Biochemist: The target is chorismate mutase: METVKAFRGATTVDANTREAILAATRELLTEMIARNKIDPRRVISVFFTATPDLNAAFPAEAARQLGYNDWALLDSVEMAVPGSLPRCIRVLIHAYHGGPGQEVQHVYLREAKTLRPDRVAARD

The starting binder is this nanobody, numbered sequentially: QVQLQESGGGLVQAGGSLRLSCAVSGISIRDAIMYWYRQAPGKQRELVAIILSSGYTRYADSAKGRFTISRDNTKNTVYLQMDNLKPEDTAVYYCNALLDSRDYWGQGTQVTVSS

Predicted complex (target, then binder):
């Protein structure tokens, strides 16, 4: 029986440019799909946030570049909390996902690896 | 009945090349995500390459620049071109397909790289 699962991911972008934003987002989405065996045809929704210093492109465009034009996508700005990680893109995916034997793997890339402690319940 | 059949493995000298094929029957790969994994003796299975239905590809660090995954939807086949092979590439290579939340595996093909 399929159940709905939530998958979190984050990465950082080297520069506030269209290609840098889209390349980093494609990388993150592809890792989330690969590590979790997410079936793109079973995706319900994908939410993106970008810190305010990233405004040269919509991260959701990366999903369309990967061919996922039918996904329900939403871009948003992340709250500008002082001291938080700059140039950060976060992704939240909801999808129907296989049985209970497959653990959800949240994905943190590049400088966003510093956010892994925020997922302490997934740590061994 | 879905079947993934790998071929093209064998013995090769270091620095050589091999092209692996994965012929798929029972499903169309057009909308599938296709993977190559490998497993060396005594080691865990590891991802080598992924190709999305859109054609977007990604590689493990150990494969970047040397291996190329590709797909031919009309032949329902996925390929792994492996160049500049090294002894540490010795492993059983597995084709894997994800479609409609189902995970299909081939039986594997042995690649052996001699020094």
């Amino acid at each position: 029986m399929e159940t709905v699962k939530a998958f979190r991911g984050a990465t950082t972008v080297d520069a506030n440019t269209r290609e840098a934003i889209l390349a980093a987002t494609r990388e993150l989405l592809t890792e989330m799909i690969a590590r979790n065996k997410i079936d793109p045809r079973r995706v319900i929704s994908v939410f993106f946030t970008a810190t305010p210093d990233l405004n040269a492109a919509f991260p959701a465009e990366a999903a369309r570049q990967l061919g996922y034009n039918d996904w329900a996508l939403l871009d948003s700005v992340e709250m500008a909390v002082p001291g938080s990680l700059p140039r950060c893109i976060r992704v939240l995916i909801h999808a129907y996902h296989g049985g209970p034997g497959q653990e959800v793997q949240h994905v943190y890339l590049r400088e966003a690896k510093t956010l892994r402690p925020d997922r302490v319940a997934a740590r061994d | 009945q879905v079947q993934l059949q790998e071929s093209g493995g064998g013995l090769v000298q270091a620095g050589g090349s091999l092209r692996l094929s994965c012929a798929v029957s029972g499903i169309s790969i057009r909308d599938a995500i296709m993977y190559w994994y490998r497993q060396a003796p005594g080691k865990q299975r590891e991802l080598v390459a992924i190709i999305l239905s859109s054609g977007y590809t990604r590689y493990a660090d150990s494969a970047k620049g040397r291996f190329t995954i590709s797909r031919d939807n009309t032949k329902n086949t996925v390929y792994l071109q492996m160049d500049n092979l090294k002894p540490e590439d010795t492993a059983v290579y597995y084709c894997n397909a994800l479609l409609d939340s189902r995970d299909y595996w081939g039986q594997g093909t042995q690649v052996t790289v001699s020094s």

Structural biologist: The structures here are modelled, so every effect on binding is a prediction, not a measurement.

Biochemist: Frankly, is S101N in the binder bad news for binding?

Structural biologist: No, good news: predicted binding rises. In CDR3, asparagine keeps serine's hydrogen bonds to target E2 and D39, adds one to the backbone of target Y96, and nestles against target E2, R42, H97 and G98. Its longer amide probably bridges this polar site better. Binder Y37 also gains a hydrogen bond to target K37. This mutant becomes the incumbent, the design we build on.

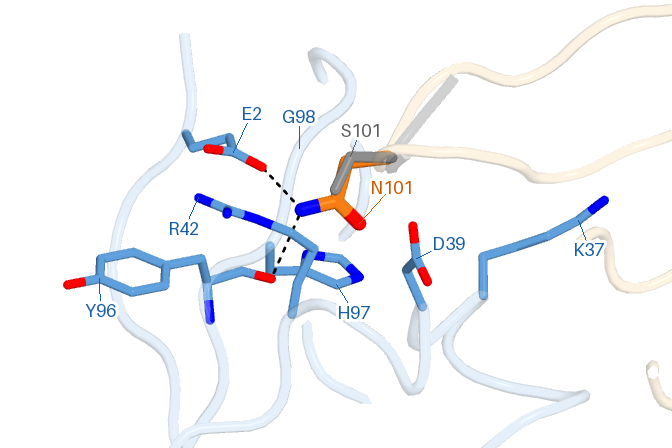
S101N, old side chain gray and new orange, with target residues including E2 and Y96 in blue. Throughout, dashed lines are the polar contacts of just the one model drawn; some don't hold up in repeat predictions, and the text doesn't count them.

Biochemist: What would you anticipate from R58S?

Structural biologist: Essentially no predicted change, so the incumbent stays. This CDR2 arginine forms salt bridges with target E27 and E31, whereas serine only grazes target T30 and E31. Those bridges appear dispensable.

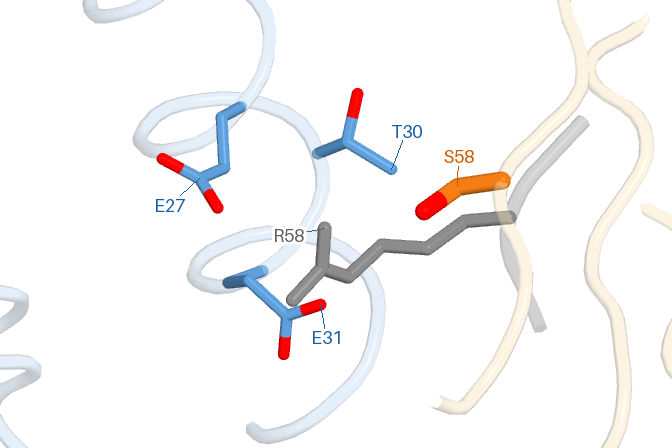
R58S beside target E27, T30 and E31.

Biochemist: Evaluate the effect of I33V on affinity.

Structural biologist: Computed affinity increases, and the swap is kept. Either CDR1 side chain rests against target P40, and binder Y37 loses its hydrogen bond to target K37, so the contacts don't explain the gain.

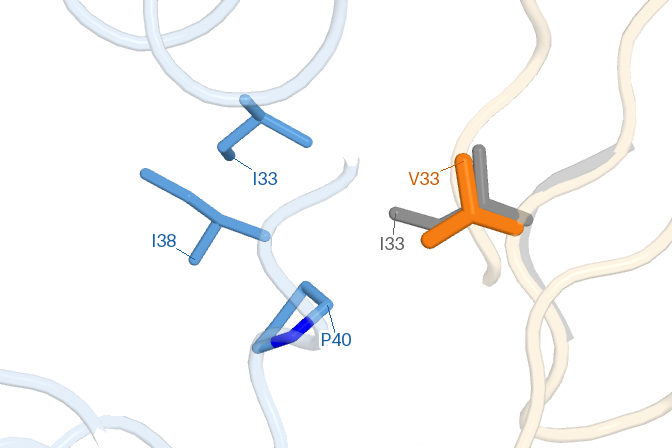
Binder swap I33V near the target's I33, I38 and P40.

Biochemist: Does I29V improve recognition of the target?

Structural biologist: No, modelled recognition is about the same, and I29 stays. Neither CDR1 side chain makes lasting contact with the target. Elsewhere, binder D31 and L52 ease away from target R41 and L66, respectively, at no apparent cost.

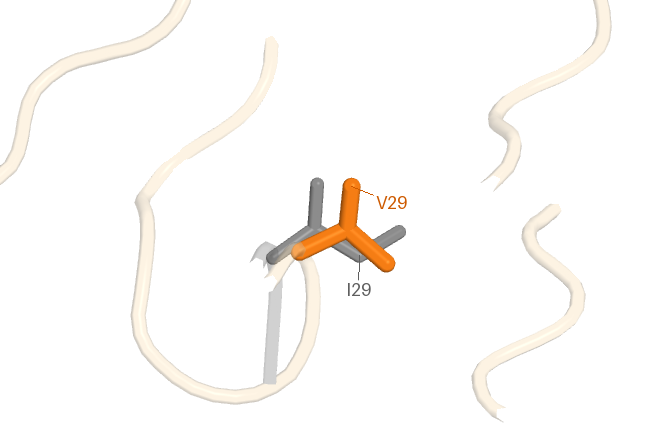
I29V, with no target residue near enough to draw.

Biochemist: Is R58K bad news for binding?

Structural biologist: No, the prediction is neutral, and the incumbent stands. Lysine trades arginine's salt bridge with target E27 for one with target E31, while binder D31 loses its bridge to target R41. Position 58 again looks tolerant.

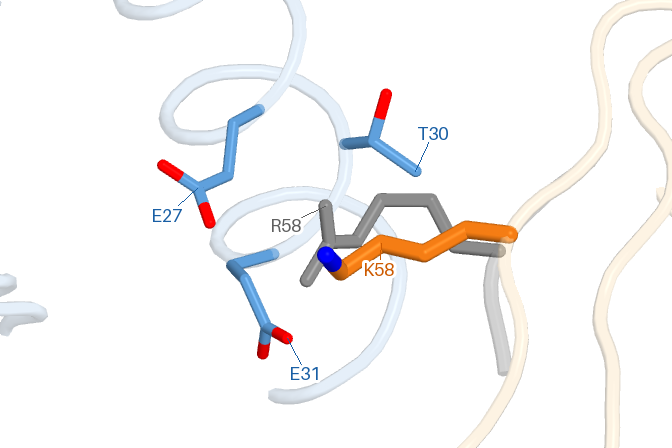
R58K alongside target E27, T30 and E31.

Biochemist: If you tried Y56E, what would you expect?

Structural biologist: A steep predicted decline, so tyrosine stays. Its ring, in CDR2, lies against target R26, T30 and L66, while the mutant cannot be placed reliably. A charged carboxylate is probably a poor substitute for that broad packing surface.

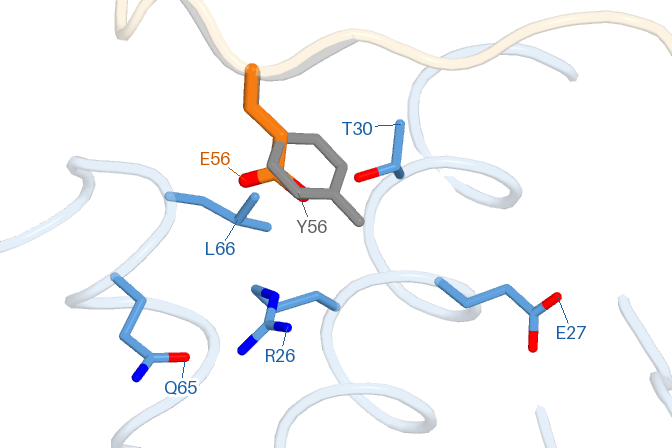
Y56E laid onto the incumbent's pose, near target R26, T30 and L66.

Biochemist: How does N101G affect affinity?

Structural biologist: Predicted affinity decreases, and we keep asparagine. Glycine preserves the backbone hydrogen bond to target D39 but gives up the position's other contacts, suggesting the side chain matters. Binder D31 also loses its packing against target R41.

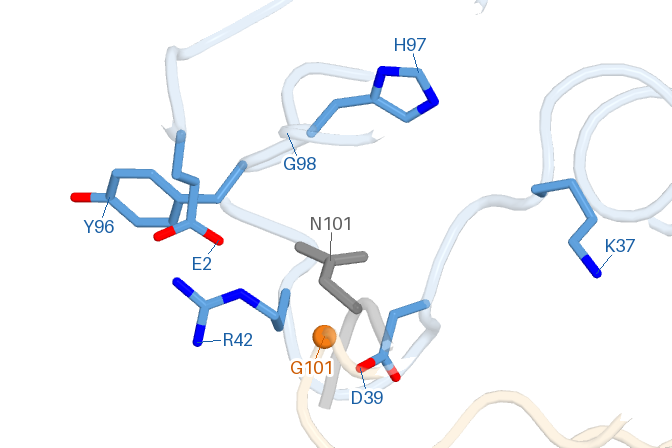
N101G amid target E2, D39, R42 and Y96.

Biochemist: Does L52V confer better recognition?

Structural biologist: No, computed recognition worsens, so the swap is dropped. This CDR2 leucine sits against target L66 and Y68, which valine scarcely reaches. Being hydrophobic seems insufficient without the length.

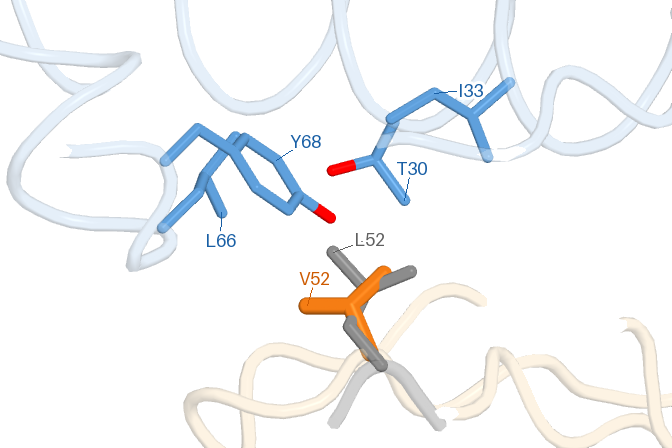
L52V facing target residues including L66 and Y68.

Biochemist: Is going back with N101S bad news?

Structural biologist: Yes, predicted binding suffers badly, and N101 remains. Serine hydrogen-bonds to target E2, R42 and D39, but lacks asparagine's packing and its bond to target Y96. That may account for a loss, though not for serine faring worse than glycine.

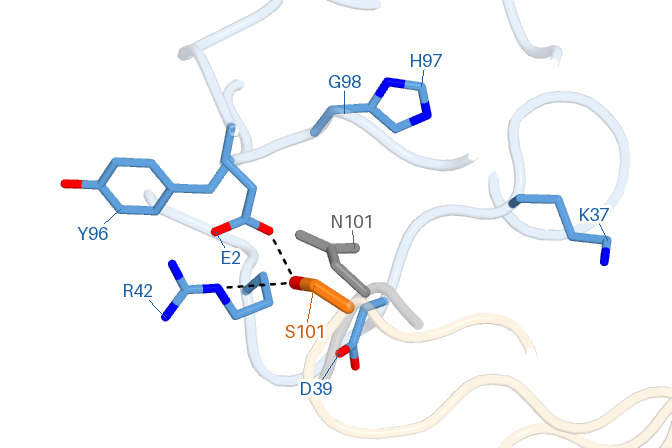
N101S near target E2, D39, R42 and Y96.

Biochemist: What outcome would you anticipate for N101D?

Structural biologist: A large computed decline, leaving the incumbent in place. Aspartate still meets target D39 and R42 and bonds to the backbone of target G98, but loses the bonds to target E2 and Y96. Unlike asparagine, its side chain cannot donate hydrogen bonds, and its charge may repel the nearby target acids.

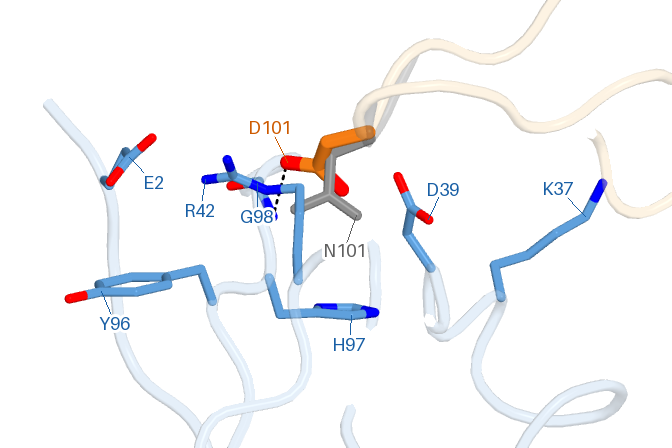
N101D beside target E2, D39, R42 and G98.

Biochemist: Evaluate Y56F for affinity.

Structural biologist: No discernible effect is predicted, so Y56 stays. Phenylalanine still leans on target R26 and L66, exchanging target T30 for Q65. Alongside the glutamate result, this suggests the ring matters more than the hydroxyl.

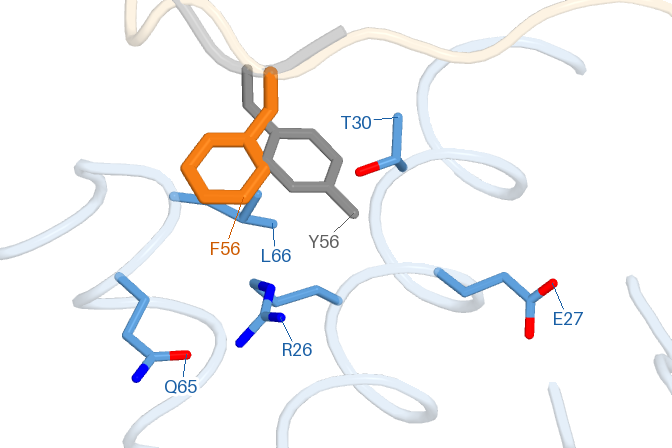
Y56F with target R26, T30, Q65 and L66.

Biochemist: Do V33N, L99N and D100N together improve recognition?

Structural biologist: No, modelled recognition worsens sharply, and none is kept. In the incumbent, V33 touches target P40, L99 skims target D39 and R41, and D100 forms a salt bridge with that arginine. The mutant has no dependable bound arrangement. Losing nonpolar packing or the charge pair could matter, but no single swap can be blamed.

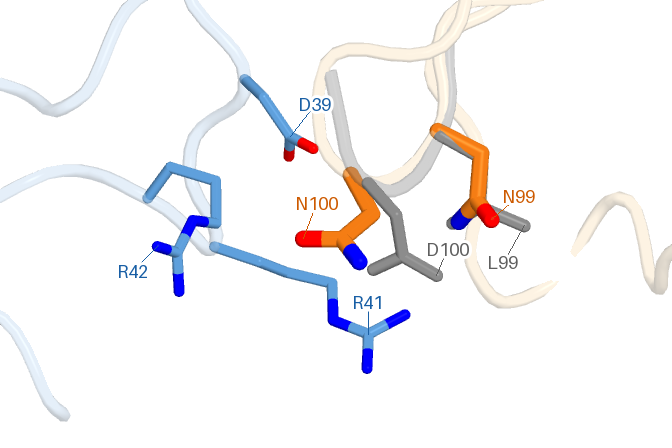
D100N and L99N laid onto the incumbent's pose, near target D39, R41 and R42.

Biochemist: Is combining T57I, R58S and D103E bad news?

Structural biologist: No, predicted binding rises, making this mutant the incumbent. Position 57 has no persistent contact before or after, and S58 gives up the bridge to target E27. In CDR3, the longer E103 keeps aspartate's salt bridge with target K37 and adds packing against it. Binder Y37 regains its bond to that lysine and binder S53 gains hydrogen bonds to target Y68, though binder N101 loses packing against target R42. R58S alone is neutral earlier on, but here the credit belongs to the set.

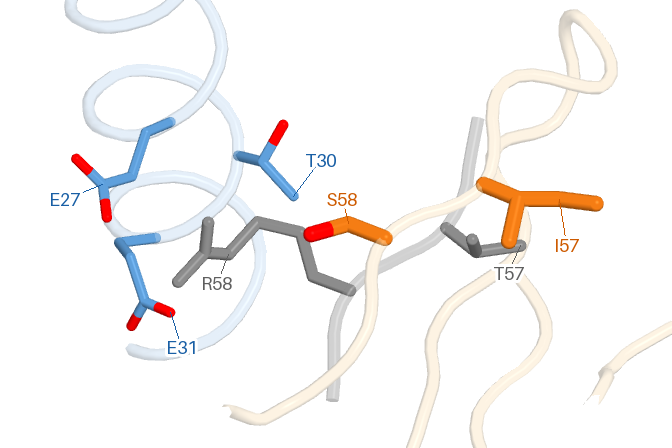
R58S and T57I near target E27, T30 and E31.

Biochemist: What would you expect from L52K, D100T and N101Y together?

Structural biologist: A severe predicted decline, so all are discarded. The incumbent's L52 meets target L66 and Y68, its D100 backbone bonds to target D39, and its N101 bonds to target E2 and Y96. The mutant's placement is uncertain. Charge on a hydrophobic patch or bulk at 101 might hurt, but the effects can't be separated.

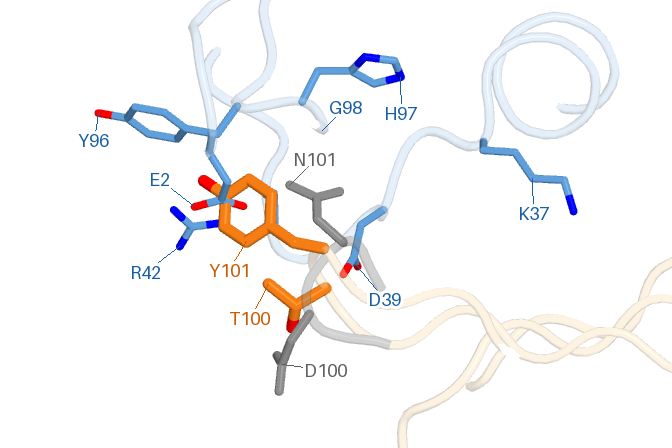
N101Y and D100T laid onto the incumbent's pose, near target E2, D39 and R42.

Biochemist: What does N101R do to affinity?

Structural biologist: Computed affinity falls greatly, and asparagine stays. The mutant yields no trustworthy complex, so I can only infer that arginine is too long for the niche by target E2, Y96 and H97, despite the attractive acids nearby.

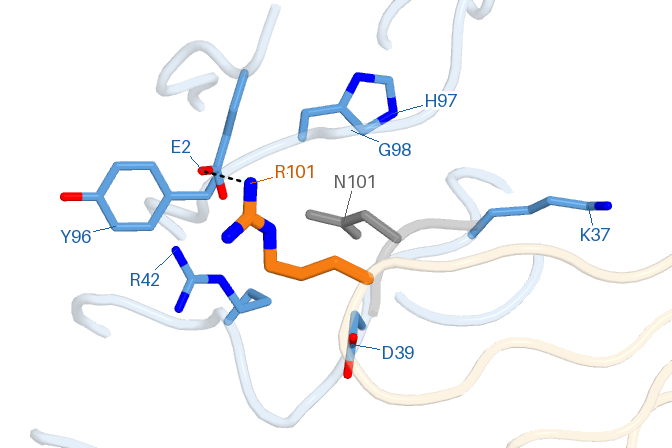
N101R with target E2, D39, Y96 and H97.

Biochemist: Does L98F improve recognition?

Structural biologist: No, predicted recognition is essentially unaffected, and leucine stays. Phenylalanine keeps this CDR3 position's contacts with target K37 and D39 and adds target I38. Binder I50 picks up target T30 and binder D100 bridges to target R42, while binder E103 loses packing against target K37. Extra contacts need not bring a gain.

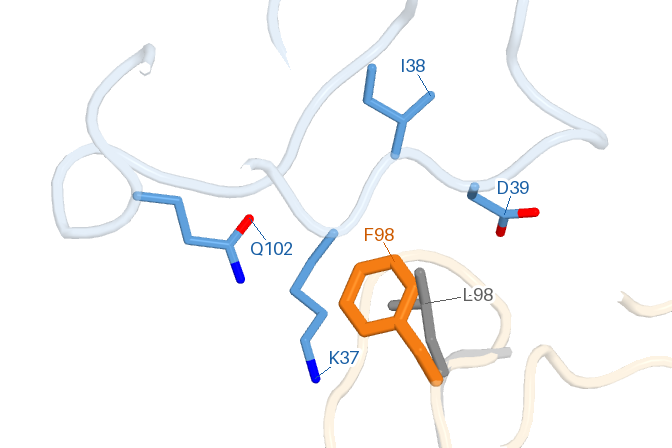
L98F beside target K37, I38 and D39.

Biochemist: Which design comes out best overall?

Structural biologist: The one carrying I33V, T57I, R58S, S101N and D103E, with a confidently modelled interface and far better predicted binding than the start: QVQLQESGGGLVQAGGSLRLSCAVSGISIRDAVMYWYRQAPGKQRELVAIILSSGYISYADSAKGRFTISRDNTKNTVYLQMDNLKPEDTAVYYCNALLDNREYWGQGTQVTVSS

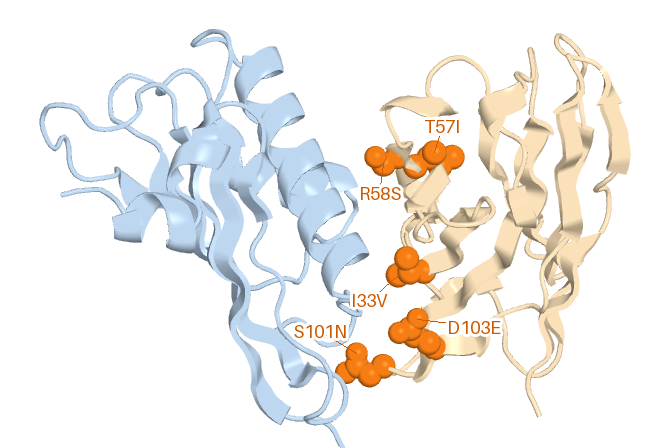
The final complex, target pale blue and binder pale orange, with changed side chains as orange spheres.

Biochemist: So what does this target want from a binder?

Structural biologist: The predictions favor asparagine at binder position 101, a compact, neutral amide that reaches target E2 and the Y96 backbone. They favor leucine's reach at 52, against target L66 and Y68, an aromatic ring at 56, against target R26 and L66, and valine over isoleucine at 33, against target P40. Target K37 is surrounded by binder Y35, Y37, N96, L98 and an acid at 103, although glutamate there is supported only in combination with T57I and R58S.

Position 58 appears not to need its salt bridges. The predictions argue against shortening 52 to valine, replacing the ring at 56 with glutamate, or making 101 smaller, acidic or much bulkier.